Biochemist: The target is an SMI1/KNR4 family protein from Stenotrophomonas, possibly just one domain: MPQCVDDLIYVIRPYWHPSHNRPSQGLGPLEEALGRALPTDLKAFLLWSGGGQGCFPEGYMQLWEPAAIVPLNQGYQVQRYLGPDVVGFGTDGGPTLLALDYRTGLSPTVAAVDLGDLDTSCMKEVAPDFSTLLRKYLSGDITNRNLFP

The starting design is a 69-residue minibinder: DRIERIFSIALKNIRVGLKQGMSLETALRRQLRWLIRSLKRYGGLSEEDARKEAEEVLELFREIIEKQQ

Predicted structure:
């Protein structure tokens, strides 16, 4: 059992609503379909949460369930517009895609981009990793207003 | 047309939100500010006209979704 996510789950729990759509075969099939490894913290969180939503005091986000990640990347045409090194994993419930950005290496950063303007020049890094993204929502450093001004 | 693509994505966002347990009212409401901004930016509308059009589009989306239920 990954232990590195326990501290994150503890602090996020008051605001987080898991979907509990946990894959019975783990996340290997998802990583195989994506052609790349997911970050360890996101994997552990997905195995616990099975997707879900964060209802923070000034922010909201959705984390797609593991089974929906590939279909939703296809449906929003993420790779068509942003290339093969960008993988969507959620939204703010509205126009903002949250994505893993592998363009700089194997350890992706987290980027945000307007779904109506899917262009790499419009992508903005919002966190160095998934855990920090959630901590920024907790602290109020990320809000729906500043994510989509 | 950029606006038509944005309307199509907004409807998809609503459907995705519903699948994740969001109420229809909340799913519609979360698209409003984006549609207004898009209509102003890409459609050249005033704030008042963009709001009116966005609200009309969201009511059309409500009807489409409720008809499918």
């Amino acid at each position: 059992m990954p232990q590195c996510v326990d501290d994150l789950i503890y602090v996020i729990r008051p605001y987080w609503h898991p979907s509990h759509n946990r894959p019975s075969q783990g996340l290997g099939p998802l990583e195989e379909a994506l052609g790349r490894a997911l970050p360890t913290d996101l994997k552990a969180f997905l195995l616990w949460s099975g997707g879900g939503q964060g209802c923070f005091p000034e922010g909201y986000m959705q984390l797609w369930e593991p089974a929906a990640i590939v279909p939703l990347n296809q449906g929003y045409q993420v790779q068509r517009y942003l290339g093969p090194d960008v993988v969507g994993f959620g939204t703010d419930g509205g126009p903002t895609l949250l994505a893993l950005d592998y363009r700089t290496g194997l350890s992706p950063t987290v980027a945000a981009v307007d779904l109506g303007d899917l262009d790499t020049s419009c992508m903005k890094e919002v966190a160095p990793d998934f855990s920090t993204l959630l901590r920024k929502y907790l602290s109020g450093d990320i809000t729906n207003r500043n994510l989509f001004p | 047309d950029r606006i038509e693509r944005i309307f199509s994505i907004a409807l998809k966002n609503i459907r995705v939100g519903l699948k994740q347990g969001m109420s229809l009212e909340t799913a519609l409401r979360r698209q409003l500010r984006w549609l207004i901004r898009s209509l102003k930016r890409y459609g050249g509308l005033s704030e008042e006209d963009a709001r009116k059009e966005a609200e009309e589009v969201l009511e059309l989306f409500r009807e489409i979704i409720e008809k499918q239920q």

Where do they meet?

Structural biologist: Binder helix 1 runs past the target's helical L72, G75 and Y76, with binder R2 and R5 reaching the target's L115–D117 loop. Helix 2 faces the target's G93–P95 loop, Y60, D114 and F148. Every structure and binding outcome here is computed, and none has experimental support. Each design is built on and compared with the best so far, the incumbent.

Biochemist: If we make R5V/N13L, do we lose affinity?

Structural biologist: Yes, predicted affinity falls sharply. In helix 1, R5 hydrogen-bonds to the backbone of target L115 and G116, while valine finds no lasting partner. N13 trades hydrogen bonds to target Y76 and G94 for leucine's nonpolar contact. Either loss could be responsible.

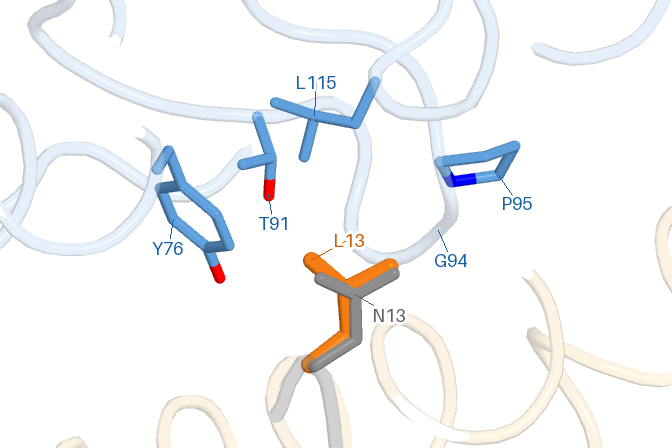
N13L near target Y76, G94 and L115, with the old side chain gray, the new one orange and target residues blue. These views use one predicted model apiece and draw its polar contacts as dashes; the text goes by what most predictions agree on, which may be fewer bonds.

Biochemist: Does K12I/W34F improve or worsen binding?

Structural biologist: It improves predicted binding and becomes the incumbent. I12 lies against target G75 and Y76 as lysine did, but without a charge. In helix 2, F34 keeps tryptophan's contact with target P95 and F148, giving up a hydrogen bond to D114. Both patches may suit nonpolar groups, though I can't divide the credit.

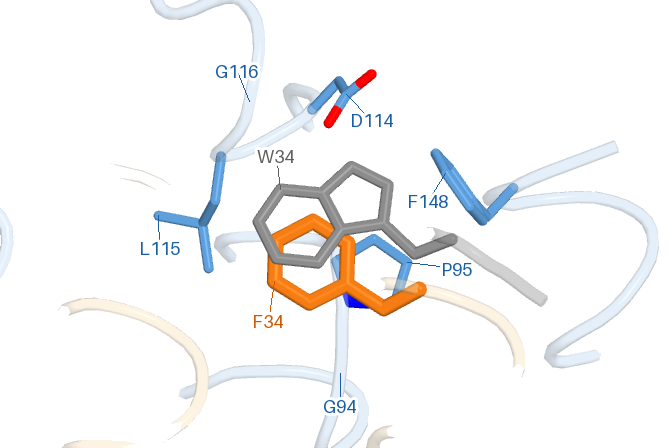
W34F beside target P95, D114 and F148.

Biochemist: How does Q31T/Y42H compare with the incumbent?

Structural biologist: It falls far short in the prediction. In helix 2, T31 loses glutamine's hydrogen bond to the target's G93 backbone. H42 bonds to target G116 and D117, which tyrosine only grazed, but binder R2 and R5 lose their bonds to G116. The new bonds may come at their expense.

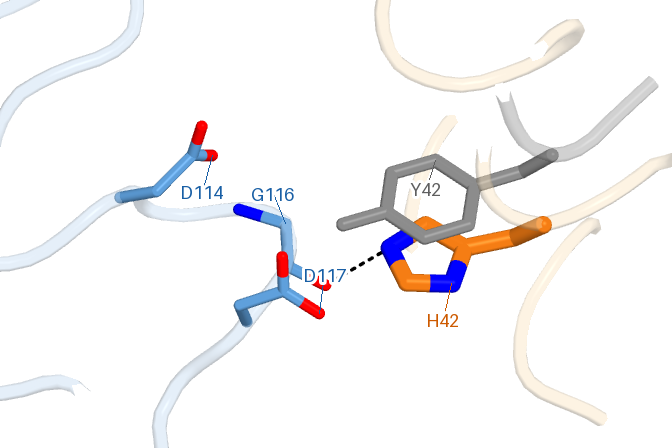
Y42H beside target D114, G116 and D117.

Biochemist: What's the verdict on R2K/K19R?

Structural biologist: Unfavourable, with weaker predicted binding. These helix 1 positions keep their salt bridges to target D117 and E65, respectively. However, K2 lacks arginine's hydrogen bond to target G116, and binder R5 and I6 also lose touch with that glycine. Preserving charge evidently isn't enough here.

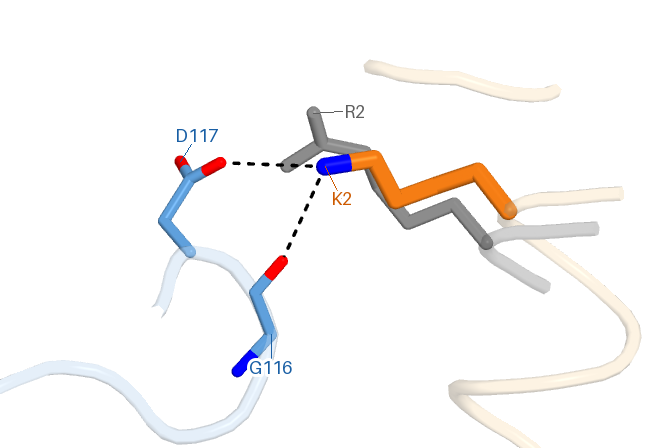
R2K beside target G116 and D117.

Biochemist: Will the target be bound less tightly after R5S?

Structural biologist: Yes, much less tightly, by prediction. The incumbent's R5 rests against target Y81 while bonding to the L115 and G116 backbone. Serine keeps none of that, presumably because it is too short. This single mutation shows the arginine matters in its own right.

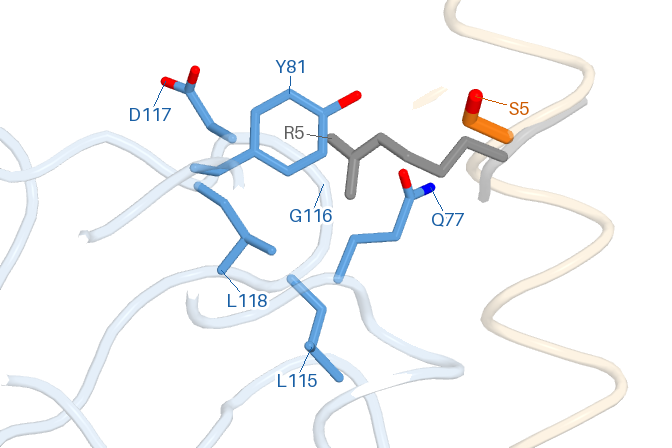
R5S near target Y81, L115 and G116.

Biochemist: Would Q20Y/F34H be worth keeping?

Structural biologist: Not especially; computed binding hardly changes, so the incumbent stays. Late in helix 1, Y20 exchanges glutamine's contacts with target Q62 and L63 for ones with S19 and G51. H34 stays on target P95 but leaves F148 for G93 and G94. Both may be tolerated, or their effects may cancel.

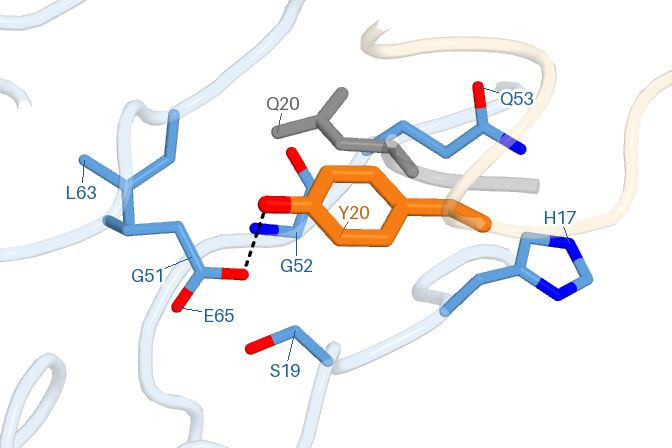
Q20Y among target S19, G51, G52 and Q53.

Biochemist: Does V16L cost us affinity?

Structural biologist: Yes, a great deal in the model. Both side chains touch target L72 from helix 1, but binder Q20 loses its hydrogen bond to the target's L63 backbone. The contacts hardly explain so large a drop; leucine may be too long for the space.

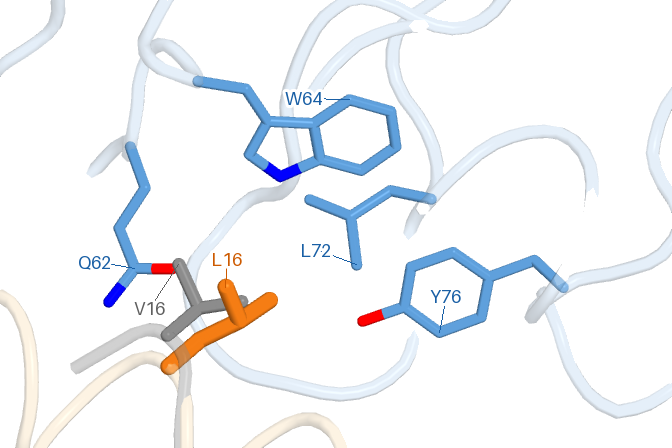
V16L near target W64, L72 and Y76.

Biochemist: Does N13L/V16I help or hurt binding?

Structural biologist: It hurts predicted binding badly, and the binder can't be placed reliably. Leucine cannot make N13's side-chain hydrogen bonds to target Y76 and G94, and isoleucine adds bulk where V16 met L72. Either could contribute.

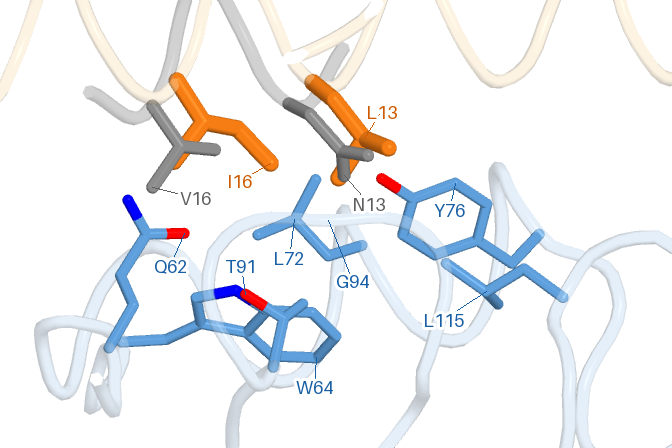
N13L/V16I near target L72, Y76 and G94.

Biochemist: How does Q20Y/F34W measure up?

Structural biologist: It closely matches the incumbent in predicted affinity, without replacing it. Y20 keeps glutamine's contacts with target Q62 and L63. W34 touches target P95 and L115 and regains the D114 hydrogen bond, but binder K19 and Q31 lose their links to E65 and G93. Gains and losses may balance.

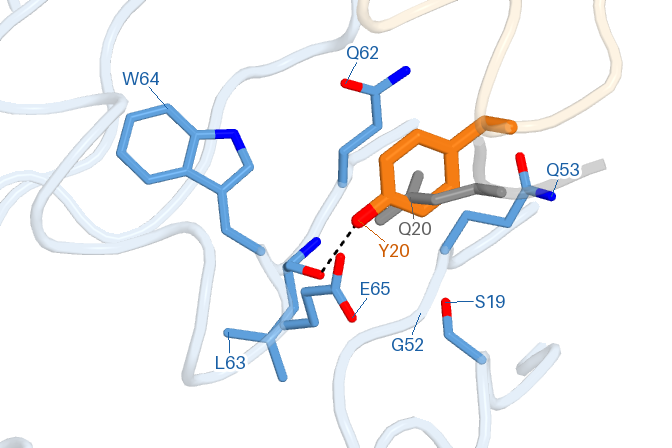
Q20Y beside target G52, Q53, Q62 and L63.

Biochemist: What's your reading of I12T/N13K?

Structural biologist: Strongly unfavourable in the prediction, with no trustworthy binding arrangement. Threonine offers less nonpolar surface to target G75 and Y76. Lysine puts a long, charged chain where a compact amide linked target Y76 and G94, which I suspect fits poorly.

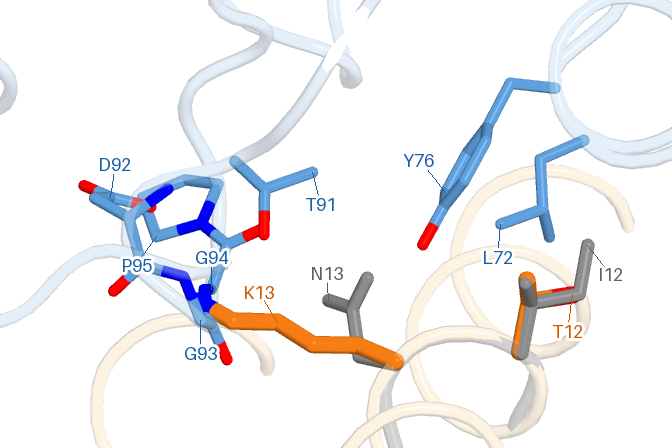
I12T/N13K near target Y76 and G94, with the variant laid onto the earlier design's pose.

Biochemist: Does R5F loosen the grip on the target?

Structural biologist: Yes, the modelled grip is weaker. Phenylalanine touches target Q77 and L118, but gives up Y81 and cannot hydrogen-bond to L115 or G116. The penalty is smaller than with serine, suggesting that bulk recovers part of arginine's contribution.

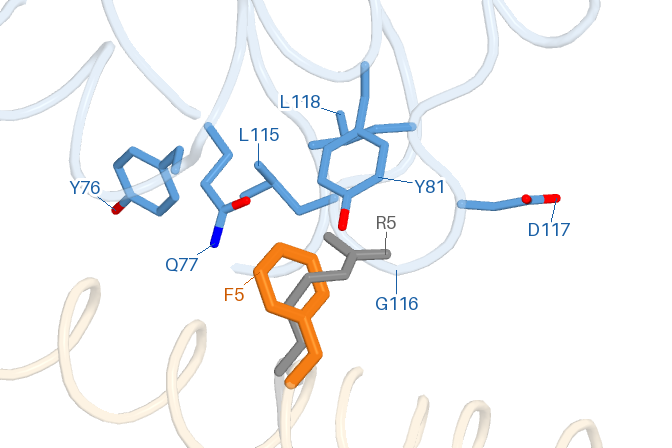
R5F among target Q77, Y81, L115 and L118.

Biochemist: If we adopted N13F/F34L, would it be worth keeping?

Structural biologist: No, predicted binding declines steeply, and the binder's placement is uncertain. F13 replaces the amide that bonded to target Y76 and G94 with a large ring, while L34 removes the ring against P95 and F148. The two effects can't be separated.

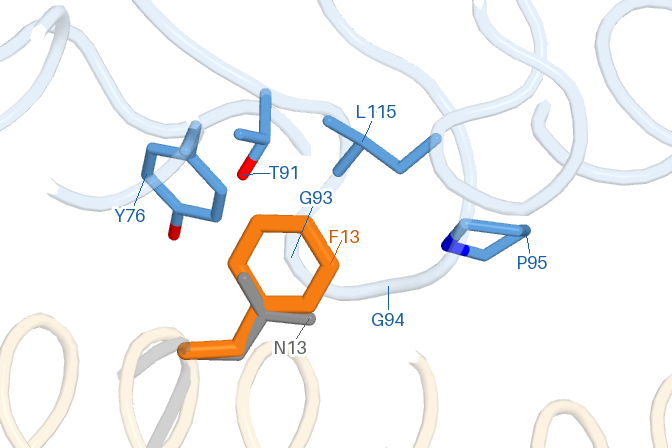
N13F near target Y76 and G94, with the variant laid onto the earlier design's pose.

Biochemist: If we make Q20L, does affinity drop?

Structural biologist: No, we gain predicted affinity, and this becomes the incumbent. Leucine gives up hydrogen bonds to the target's G52 and L63 backbone, but nestles against G52 and Q62 and keeps the main-chain bond to Q53. Perhaps glutamine's bonds scarcely repaid the cost of shedding its water.

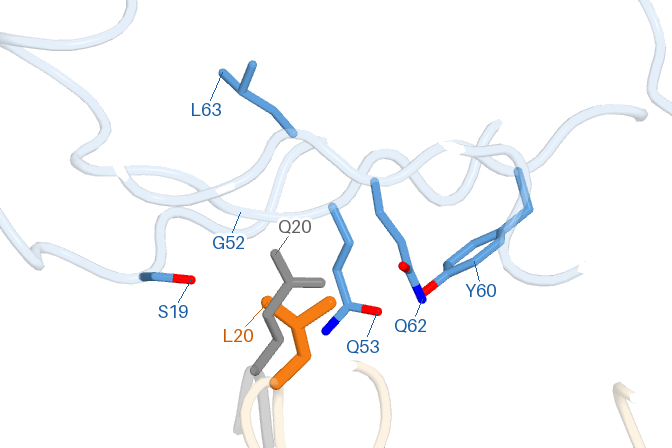
Q20L beside target G52, Q53 and Q62.

Biochemist: Is binding better or worse with I9A/Q31N?

Structural biologist: Better in the model, so both mutations carry forward. In helix 1, A9 still touches target Y76 but releases L115, which binder F34 now contacts. N31 preserves the hydrogen bond to target G93, and binder R5 and N13 gain contact with L118 and G93, respectively. Shorter side chains may allow closer seating, though neither mutation is isolated.

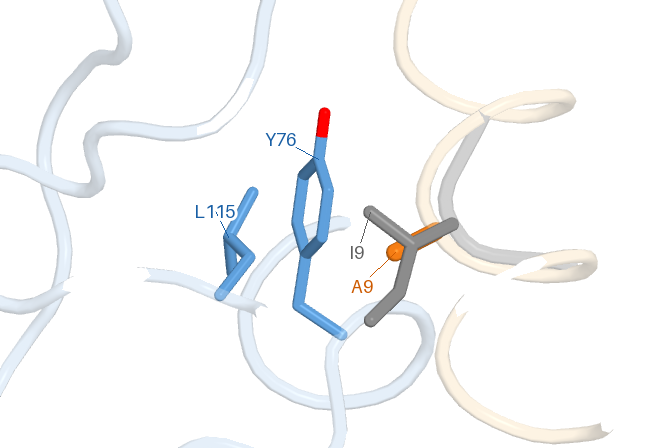
I9A beside target Y76 and L115.

Biochemist: How does F34R/Y42K compare?

Structural biologist: Its predicted affinity is far below the incumbent's. K42 turns tyrosine's hydrogen bond to target D117 into a salt bridge. R34 touches target P95, D114 and F148 but leaves L115, and binder N13 loses its side-chain bond to Y76. Charge beside that nonpolar patch may be disruptive.

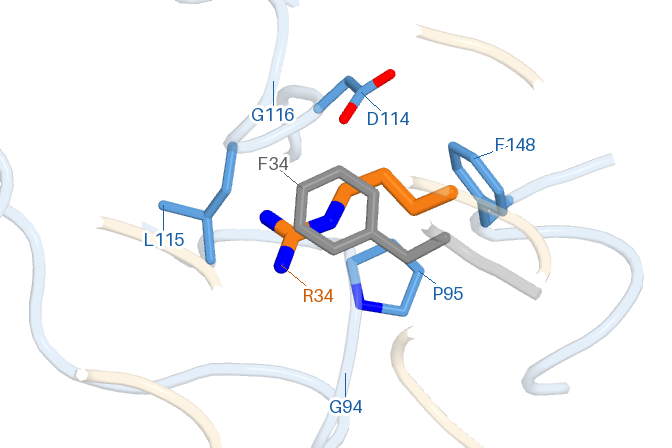
F34R among target P95, D114, L115 and F148.

Biochemist: What's the verdict on I12F/N13D?

Structural biologist: Very unfavourable: predicted binding is much weaker, and the binder shifts. F12 leaves target Y76 for P71 and L72. D13 loses the bonds to target Y76 and G94 and only brushes L72. Aspartate resembles asparagine in size, but is charged and cannot donate a side-chain hydrogen bond, which may matter here.

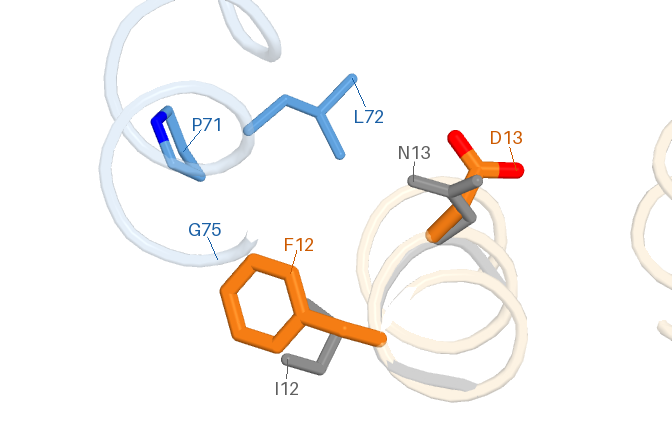
I12F/N13D near target P71, L72 and G75, with the old binder laid onto the new pose.

Biochemist: Will the target be held less tightly after I12T/F34K?

Structural biologist: Yes, far less tightly in the model, and the binder moves. T12 retains contact with target G75 and Y76, but K34 abandons P95 and L115 for G93 and G94. Binder R5 also loses target Y81 and L115. I suspect the charge at 34, although threonine may contribute.

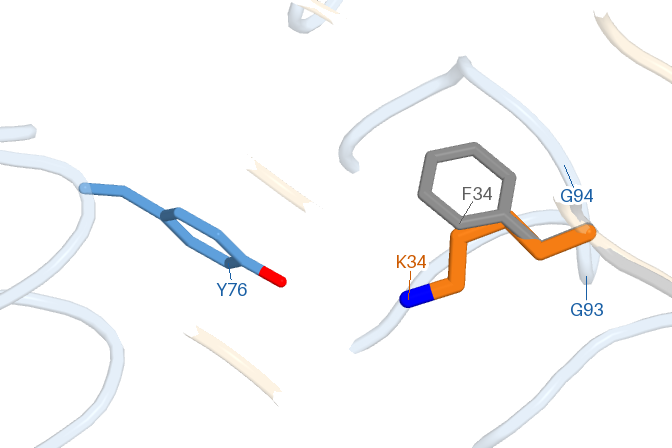
F34K near target G93 and G94, with the old binder laid onto the new pose.

Biochemist: Is R2K/R30Q worth adopting?

Structural biologist: Not particularly; predicted binding is about the same, and the incumbent stands. K2 loses arginine's bonds to target G116 and D117, and in helix 2, Q30 only skims the Y60 that arginine leaned on. Those contacts seem dispensable here, so I wouldn't blame R2K alone for the R2K/K19R result.

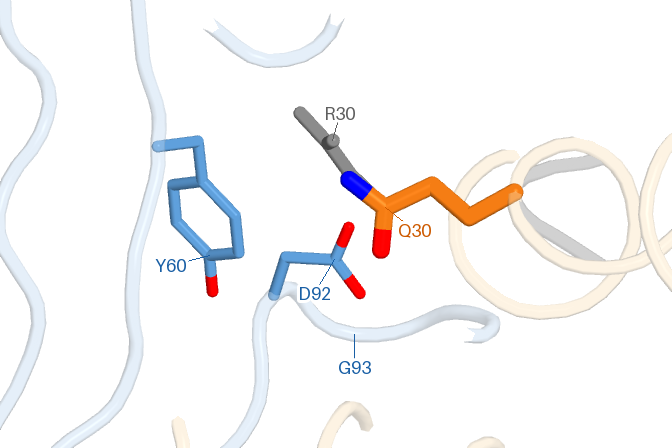
R30Q near target Y60, D92 and G93.

Biochemist: Do we lose affinity with F34R alone?

Structural biologist: Yes, the predicted loss is large. Arginine keeps target P95 but loses L115, binder N13 again loses its side-chain bond to Y76, and binder R2 lets go of G116 and D117. So F34R does harm without Y42K, probably by bringing charge to a nonpolar surface.

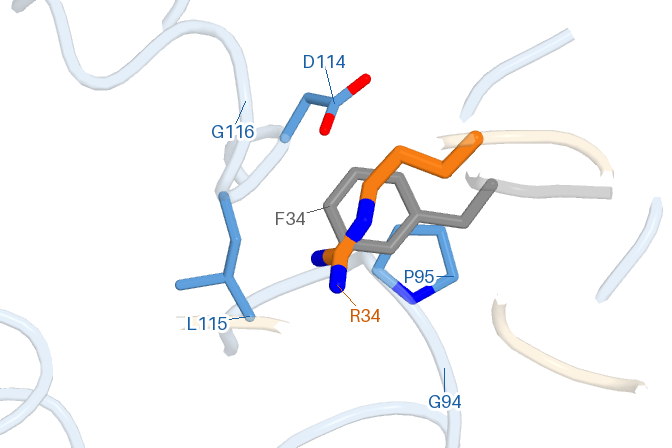
F34R near target P95, D114 and L115.

Biochemist: Which design comes out best overall?

Structural biologist: The one carrying I9A/K12I/Q20L/Q31N/W34F. It has a confidently modelled interface and is predicted to bind far better than the start: DRIERIFSAALINIRVGLKLGMSLETALRRNLRFLIRSLKRYGGLSEEDARKEAEEVLELFREIIEKQQ

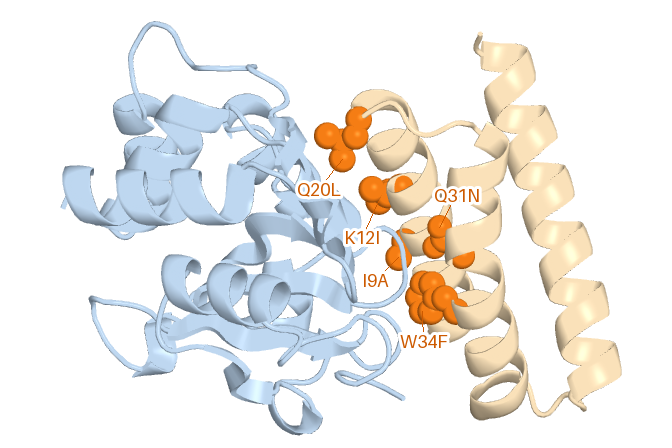
The final complex, with the target pale blue, the binder pale orange and side chains that differ from the start as orange spheres.

Biochemist: What does this target want from a binder?

Structural biologist: On helix 1, the predictions favor R5 reaching the target's L115–G116 backbone, N13 linking Y76 and G94, and compact V16 against L72. Every replacement at 13 fared badly, though always alongside another mutation. They also favor leucine at 20 against target G52 and Q62 and, with less certain individual credit, alanine at 9 and isoleucine at 12 beside Y76.

On helix 2, they favor an uncharged ring at 34 over target P95 and L115, with phenylalanine in the best design, and an amide at 31 bonding to G93. Binder K19, R37 and R41 pair with target E65, D114 and D117, though the need for those salt bridges is untested.

The predictions argue against losing R5, enlarging V16, replacing N13 or putting positive charge at 34. An added hydrogen bond or salt bridge is no guarantee of better predicted binding, especially when neighbouring contacts slip.